Student: One lysine on a helix of the target, bacterial NADPH-dependent 7-cyano-7-deazaguanine reductase, is modelled between two aspartates of an antibody Fv.

The target is: MIETFLNPNPERDYVIHCECAEFTCLCPKTGQPDFATIHTSYIPDKKCFELKSYKIYLWSYRNEGAFHEKVTNQILNDLVSAVEPRWMEVRAVFNIRGGITTTITATHGNKPI

The starting Fv is: VH: EVQLVESGGGLIQPGGSLRLSCVVSGFTVSKYFMSWIRQAPGKGLEWVSVIFLSGGTLYADSVKGRFTISRDSSQNTLYLQMNSLRAEDTAVYYCARLSGTRMAWGQGTLVTVSS VL: DIQMTQSPSPLSASVGDRVTITCQASQDIDDYLNWYQQKPGKAPKLLIHDADTLEAGVPSRFSGSGSGTDFTFTISSLQPEDIATYYCQQLEDFLFTFGGGTKVEIK

The two are predicted to dock like this:
Amino acid sequence: MIETFLNPNPERDYVIHCECAEFTCLCPKTGQPDFATIHTSYIPDKKCFELKSYKIYLWSYRNEGAFHEKVTNQILNDLVSAVEPRWMEVRAVFNIRGGITTTITATHGNKPI
Amino acid sequence: EVQLVESGGGLIQPGGSLRLSCVVSGFTVSKYFMSWIRQAPGKGLEWVSVIFLSGGTLYADSVKGRFTISRDSSQNTLYLQMNSLRAEDTAVYYCARLSGTRMAWGQGTLVTVSS
Amino acid sequence: DIQMTQSPSPLSASVGDRVTITCQASQDIDDYLNWYQQKPGKAPKLLIHDADTLEAGVPSRFSGSGSGTDFTFTISSLQPEDIATYYCQQLEDFLFTFGGGTKVEIK
């Protein structure tokens, strides 16, 4: 479980943005590393996620063979399950591969602004 | 209350197989990183295996290819299938849950591999 | 693999003494380090997480400090019930390796 703590400001909507610049997983076909920057933005409800737990969670993907689209949605689902936000977006920016840069955005809820 | 209860240890001959179980309560087994950690008699602690939220797994080199970590969410149970057991696998095996940087441990189950 | 070197091993001290155990990581692990107490026949018990944060219910005579590669665990005034083996563990990267342990004895 990604650890959480109580939102110190539950009375207002505000956006928390976390960026993991050194995310790594494996290509399911070749087994080679895929590198990405993971952007997580959310509006907390009752809970915020704890950053060391977030880092360890993202680090766990280093030996996972998975498509970029699957990983991005899995990260969203796991973070939503842990923190239960009003809104969350996970945007994964994968490094260039075959001349193509892929950005996947997965969203939970409706952003009030 | 978080509890982890290991079972399935015992005396086995070299080359044999054994399946350890860890029944957990107070949390859902699939929502945490789950680990097996072992301690040979009079020795230190050795990490054996981890299963991630995704179901992905890692193993120590000493057990890779012989041991398999798995879980069953319907029974809220973590497993360690141990095949081709060797004398050096003799240890107390602990089930452990990782939450952030904090680990919770069971009381362990003894596996003895001896002729 | 991140290697954890723990010293001293073993250690003898008198009741009331200040006891210090050190742990050195082979590379920078920030503050991703736990300290455990293990009594004979028992599972390890988490005392300190994140290098310096005391687990709930753990007596205040226990403390931890350090970051990067060098870490210290201290018992400010050794009590008879503190006879145990103490382990550090890094949680920076998988595998989460342990130090070799320090057996603390009264004498």

How should I read this interface?

Tutor: All structures and binding outcomes here are computed, with no affinity measurements behind them. Numbering is sequential along each chain. Antibody residues carry HC (heavy chain) or LC (light chain), while unprefixed residues, like that lysine, K52, are the target's.

Student: With the start as the reference, do HC L98M and LC Y32M do anything to binding?

Tutor: Not really, the prediction is neutral. HC M98 settles against I56, which leucine only grazes. LC M32 keeps K52 and I56 but loses K55, and LC D93's salt bridge to R62 disappears. Gains and losses may cancel, and the reference stays.

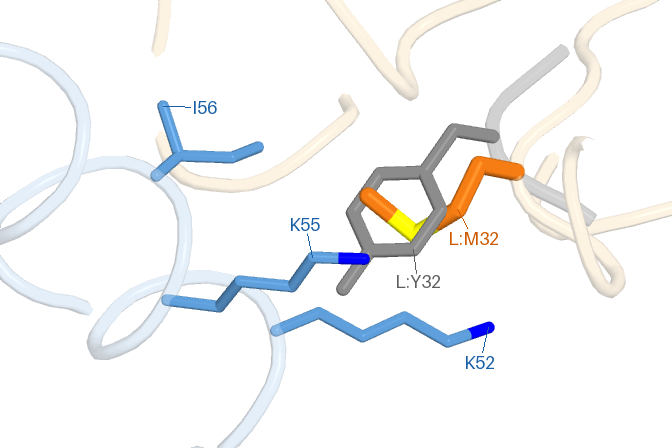
LC Y32M near K52, K55 and I56, with old side chains gray, new ones orange and target residues blue. The close-ups each come from a single predicted structure, whose polar contacts are dashed; only those that persist from model to model count as bonds in the text.

Student: Does the design with LC Y32R and LC L91G retain less affinity than the reference?

Tutor: Yes, far less is predicted, with no reliable pose. Arginine probably suits the positive K52 and K55 poorly, while glycine removes a side chain near I56.

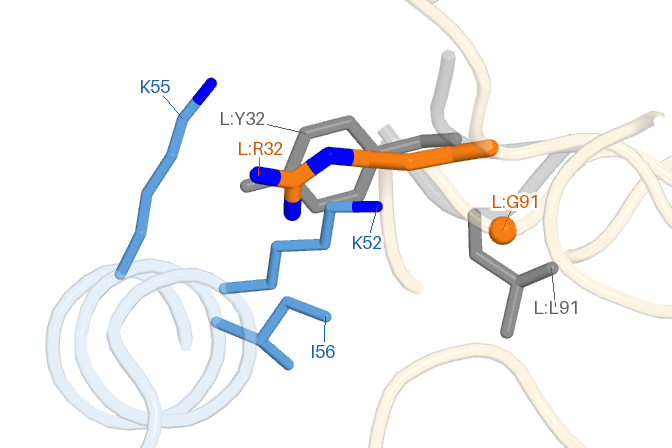
LC Y32R and LC L91G near K52, K55 and I56.

Student: Should I expect HC Y32W with HC S99E to boost binding?

Tutor: No, expect a decline, though the pose is uncertain. HC Y32 lies against M1, and HC S99 hydrogen-bonds to E3. Tryptophan may crowd the first, and glutamate may repel the second.

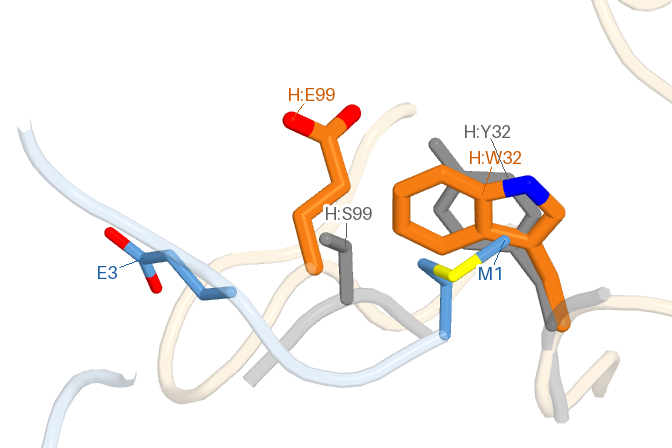
HC Y32W and HC S99E near M1 and E3.

Student: Do HC Y32M and HC L58N affect binding?

Tutor: Yes, they are predicted to weaken it, leaving no trustworthy pose. The ring against M1 and the leucine against N63 both go, so lost packing is a plausible cause.

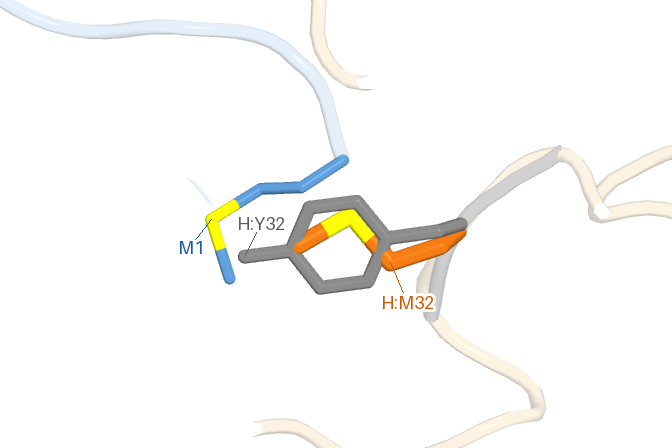
HC Y32M near M1.

Student: Does HC S54Y with HC G100S retain less affinity?

Tutor: No, it is predicted to hold more and becomes the reference. HC S54, in CDR-H2, only hydrogen-bonds to E64. Tyrosine spreads across S60, Y61, E64 and Q74 and hydrogen-bonds to D78, using both ring and hydroxyl. HC S100 adds packing against E3 and S53, so either replacement may contribute.

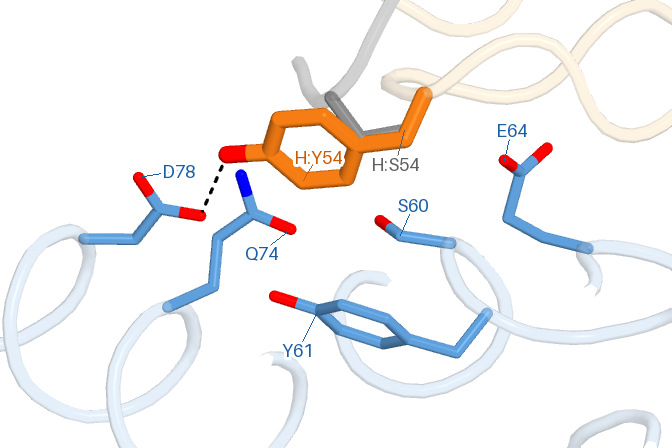
HC S54Y near S60, Y61, E64, Q74 and D78.

Student: Should I expect a boost from HC L53G and LC D50A?

Tutor: No, expect a steep decline, with no dependable pose. HC L53 covers M1, Y57 and S60, and LC D50 forms a salt bridge with K52. The small replacements can supply neither interaction.

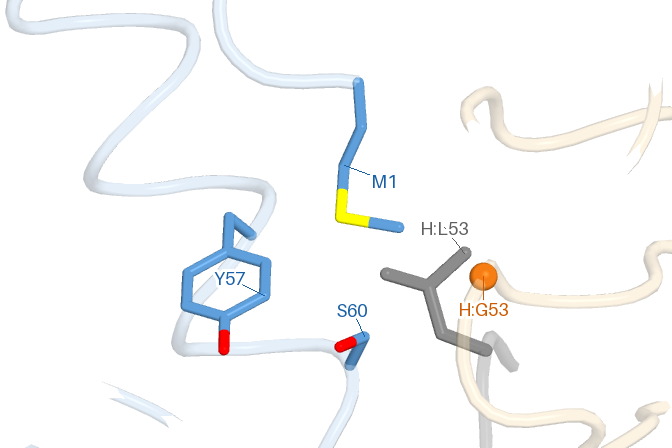
HC L53G near M1, Y57 and S60.

Student: Do LC Y32E and LC F94E change binding?

Tutor: Yes, modelled binding weakens. LC E32 gains a salt bridge to K55 and LC E94 one to R62, while keeping contact with K52 and W59 respectively. Exposed charge pairs apparently fail to repay the loss of two aromatic rings.

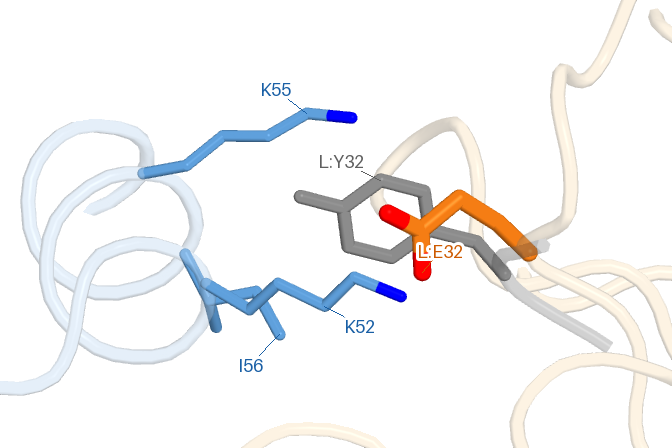
LC Y32E near K52, K55 and I56.

Student: Is less affinity retained with HC T101S and LC D31S?

Tutor: Yes, much less is predicted, and the pose is unresolved. HC T101 only brushes K52 and I56, so I suspect the loss of LC D31's salt bridge to K52.

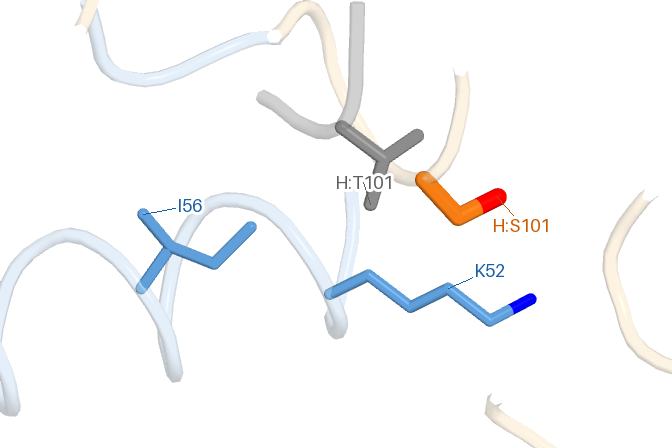
HC T101S near K52 and I56.

Student: Should HC G56K with LC E92I boost binding?

Tutor: No, expect a decline. HC G56's backbone hydrogen bond to E64 goes, and lysine hardly reaches N63 or E64. LC I92 trades a salt bridge to K55 for packing on W59. Either change could be responsible.

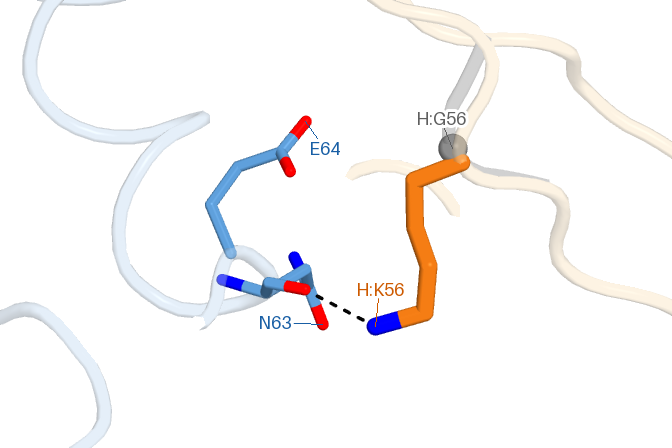
HC G56K near N63 and E64, with the old binder laid onto the new pose.

Student: What does HC G56K do to binding alongside HC L58I?

Tutor: The pair is predicted to weaken it. Lysine now rests against N63 and E64, but the backbone bond is again missing, and HC I58 loosens contact with N63. Both lysine designs also pull HC Y54 off Y61, suggesting this loop needs glycine's compactness.

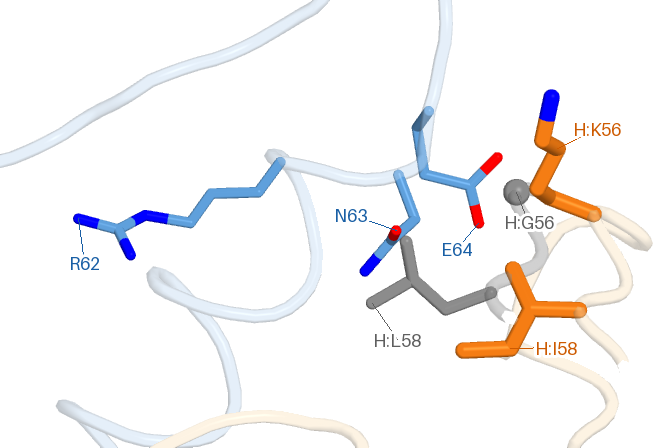
HC G56K and HC L58I near R62, N63 and E64.

Student: Does HC L98H with LC D31S retain less affinity?

Tutor: Yes, far less in the prediction, with no credible pose. Histidine brings polarity near M1 and I56, which HC L98 just skims. A second large drop involving LC D31S points toward the K52 salt bridge, though neither design isolates it.

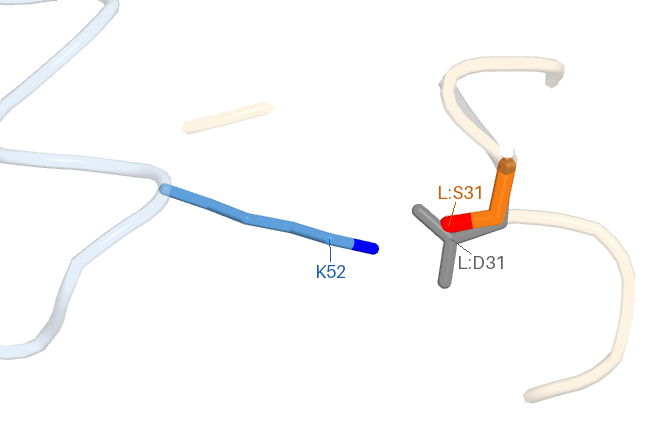
LC D31S near K52, with the variant laid onto the earlier design's pose.

Student: Should I expect LC Y32F and LC E92L to boost binding?

Tutor: Yes, a boost is likely, and this becomes the reference. LC Y32 contacts K52 and K55, whereas phenylalanine contacts K52, I56 and W59. LC L92 gives up the K55 salt bridge to lie against W59. Together they seem to bury the helix's hydrophobic face better.

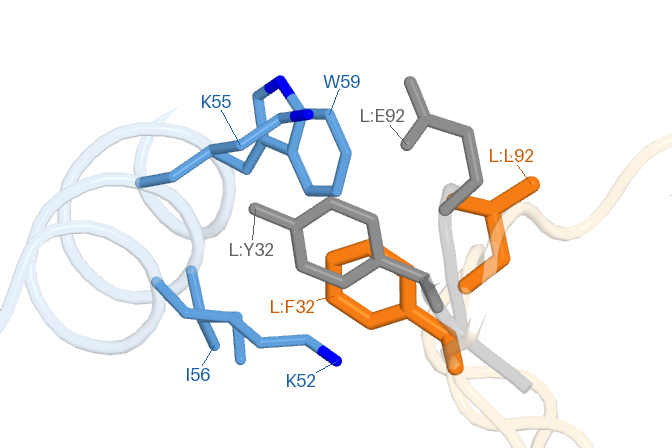
LC Y32F and LC E92L near K52, K55, I56 and W59.

Student: Do HC F52D and HC L53E do anything to binding?

Tutor: Yes, they are predicted to weaken it sharply, and no clear pose emerges. HC F52 covers S60, N63 and E64, and HC L53 covers M1 and Y57. Acids sacrifice that nonpolar surface and probably repel E64.

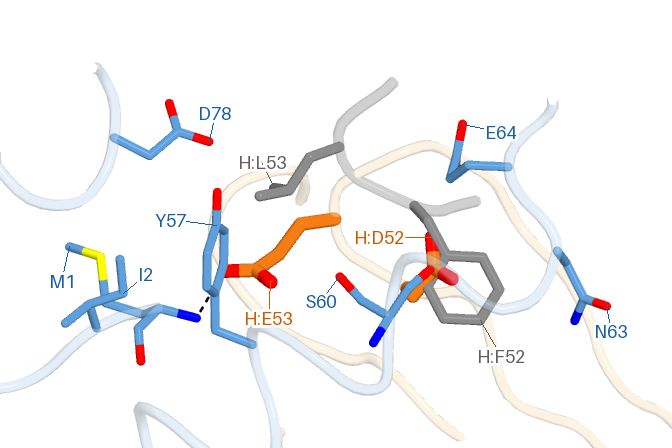
HC F52D and HC L53E near M1, Y57, S60, N63, E64 and D78.

Student: Is less affinity retained with HC F33V and LC F94Y?

Tutor: Yes, less is predicted. HC V33 keeps M1 but loses S60. LC Y94 keeps W59 and S60 but exchanges packing on I56 for a hydrogen bond to its backbone. Despite new CDR-H3 contacts, thinner packing on the helix may be the cost.

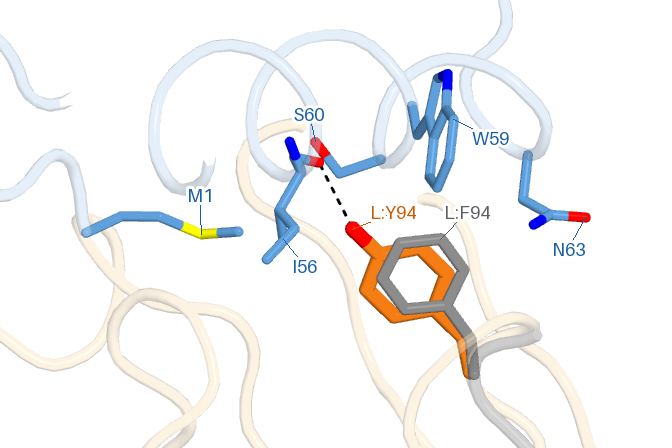
LC F94Y near M1, I56, W59, S60 and N63.

Student: Should HC F52Y with LC L92V give a boost?

Tutor: No, expect a large decline. HC Y52 keeps S60, N63 and E64 and adds a hydrogen bond to N63, while LC V92 still touches W59. These contacts leave the drop unexplained.

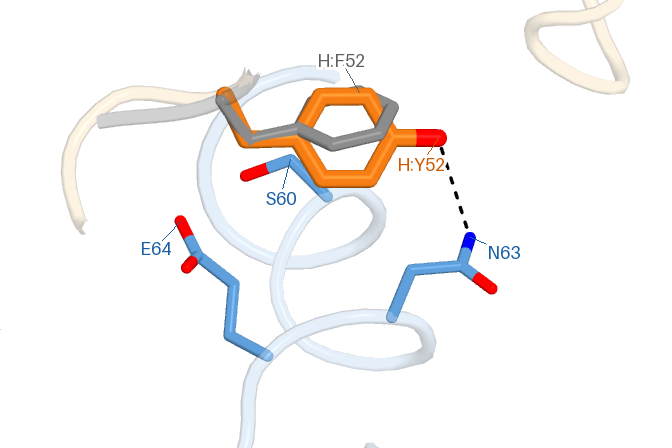
HC F52Y near S60, N63 and E64.

Student: Do HC S100A and LC F96Y affect binding?

Tutor: Yes, predicted binding strengthens, making this the reference. HC A100 keeps S53 but leaves E3, and HC R102 loses its salt bridge to E3. Neither ring at LC 96 touches the target steadily, so the contacts offer no clear reason.

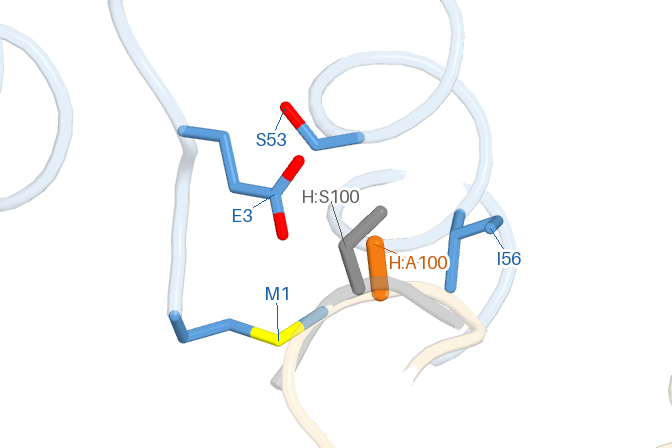
HC S100A near M1, E3, S53 and I56.

Student: Does LC D50P with LC F94A retain less affinity?

Tutor: Yes, much less is predicted, without a convincing pose. Proline removes a salt bridge to K52 and may distort CDR-L2, while alanine removes the ring covering I56, W59 and S60.

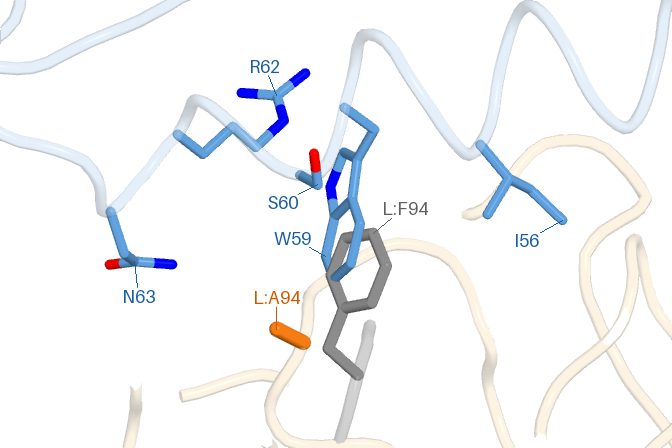
LC F94A near I56, W59, S60, R62 and N63.

Student: Should I expect HC S99L and LC F32G to boost binding?

Tutor: No, expect a decline. HC L99 packs against M1 and E3, which serine only grazes. But LC G32 abandons K52, K55, I56 and W59, and LC L92 slips off W59. The lost helix packing probably outweighs the gain.

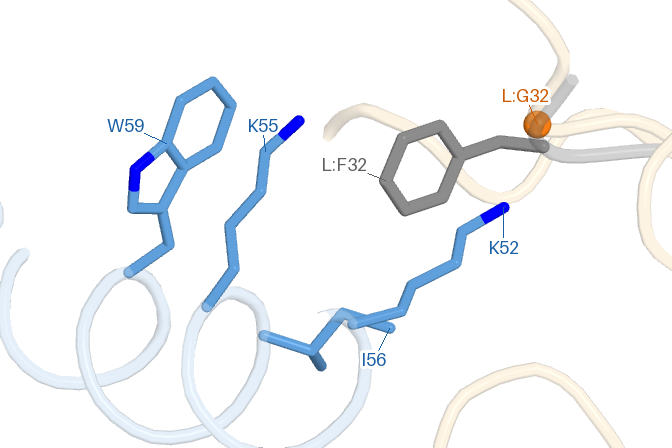
LC F32G near K52, K55, I56 and W59.

Student: Which design comes out best overall?

Tutor: The one carrying HC S54Y, HC S100A, LC Y32F, LC E92L and LC F96Y. It is predicted to bind far better than the start, with a confidently modelled interface.

Its sequence is: VH: EVQLVESGGGLIQPGGSLRLSCVVSGFTVSKYFMSWIRQAPGKGLEWVSVIFLYGGTLYADSVKGRFTISRDSSQNTLYLQMNSLRAEDTAVYYCARLSATRMAWGQGTLVTVSS VL: DIQMTQSPSPLSASVGDRVTITCQASQDIDDFLNWYQQKPGKAPKLLIHDADTLEAGVPSRFSGSGSGTDFTFTISSLQPEDIATYYCQQLLDFLYTFGGGTKVEIK

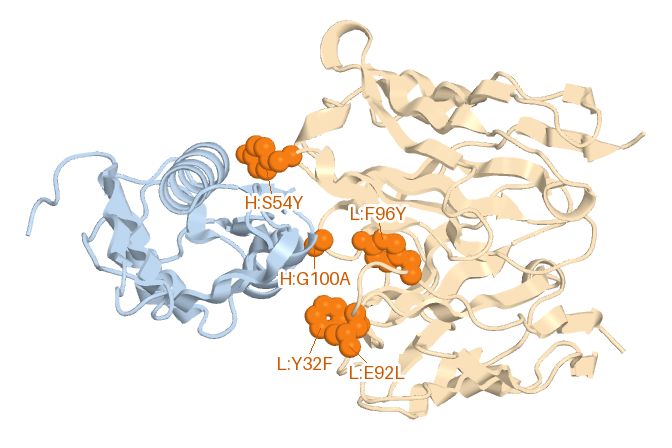
The whole final complex, target pale blue and binder pale orange, with side chains that differ from the start as orange spheres.

Student: What does this target want from a binder?

Tutor: The predictions favor aspartates at LC 31 and LC 50 to hold K52. Across I56, W59 and S60, they favor hydrophobic cover from LC F32, LC L92, LC F94 and HC F33, with HC Y32 against M1.

In CDR-H2, they favor HC F52, HC L53 and HC L58 for packing, HC Y54 to reach Y61, Q74 and D78, and glycines at HC 55 and HC 56, whose backbones hydrogen-bond to E64.

They disfavor shrinking those packing residues, trading rings for charges, and placing like charges near K52, E3 or E64. An added hydrogen bond or salt bridge guarantees nothing. Because replacements come in pairs, each single-position preference remains an inference.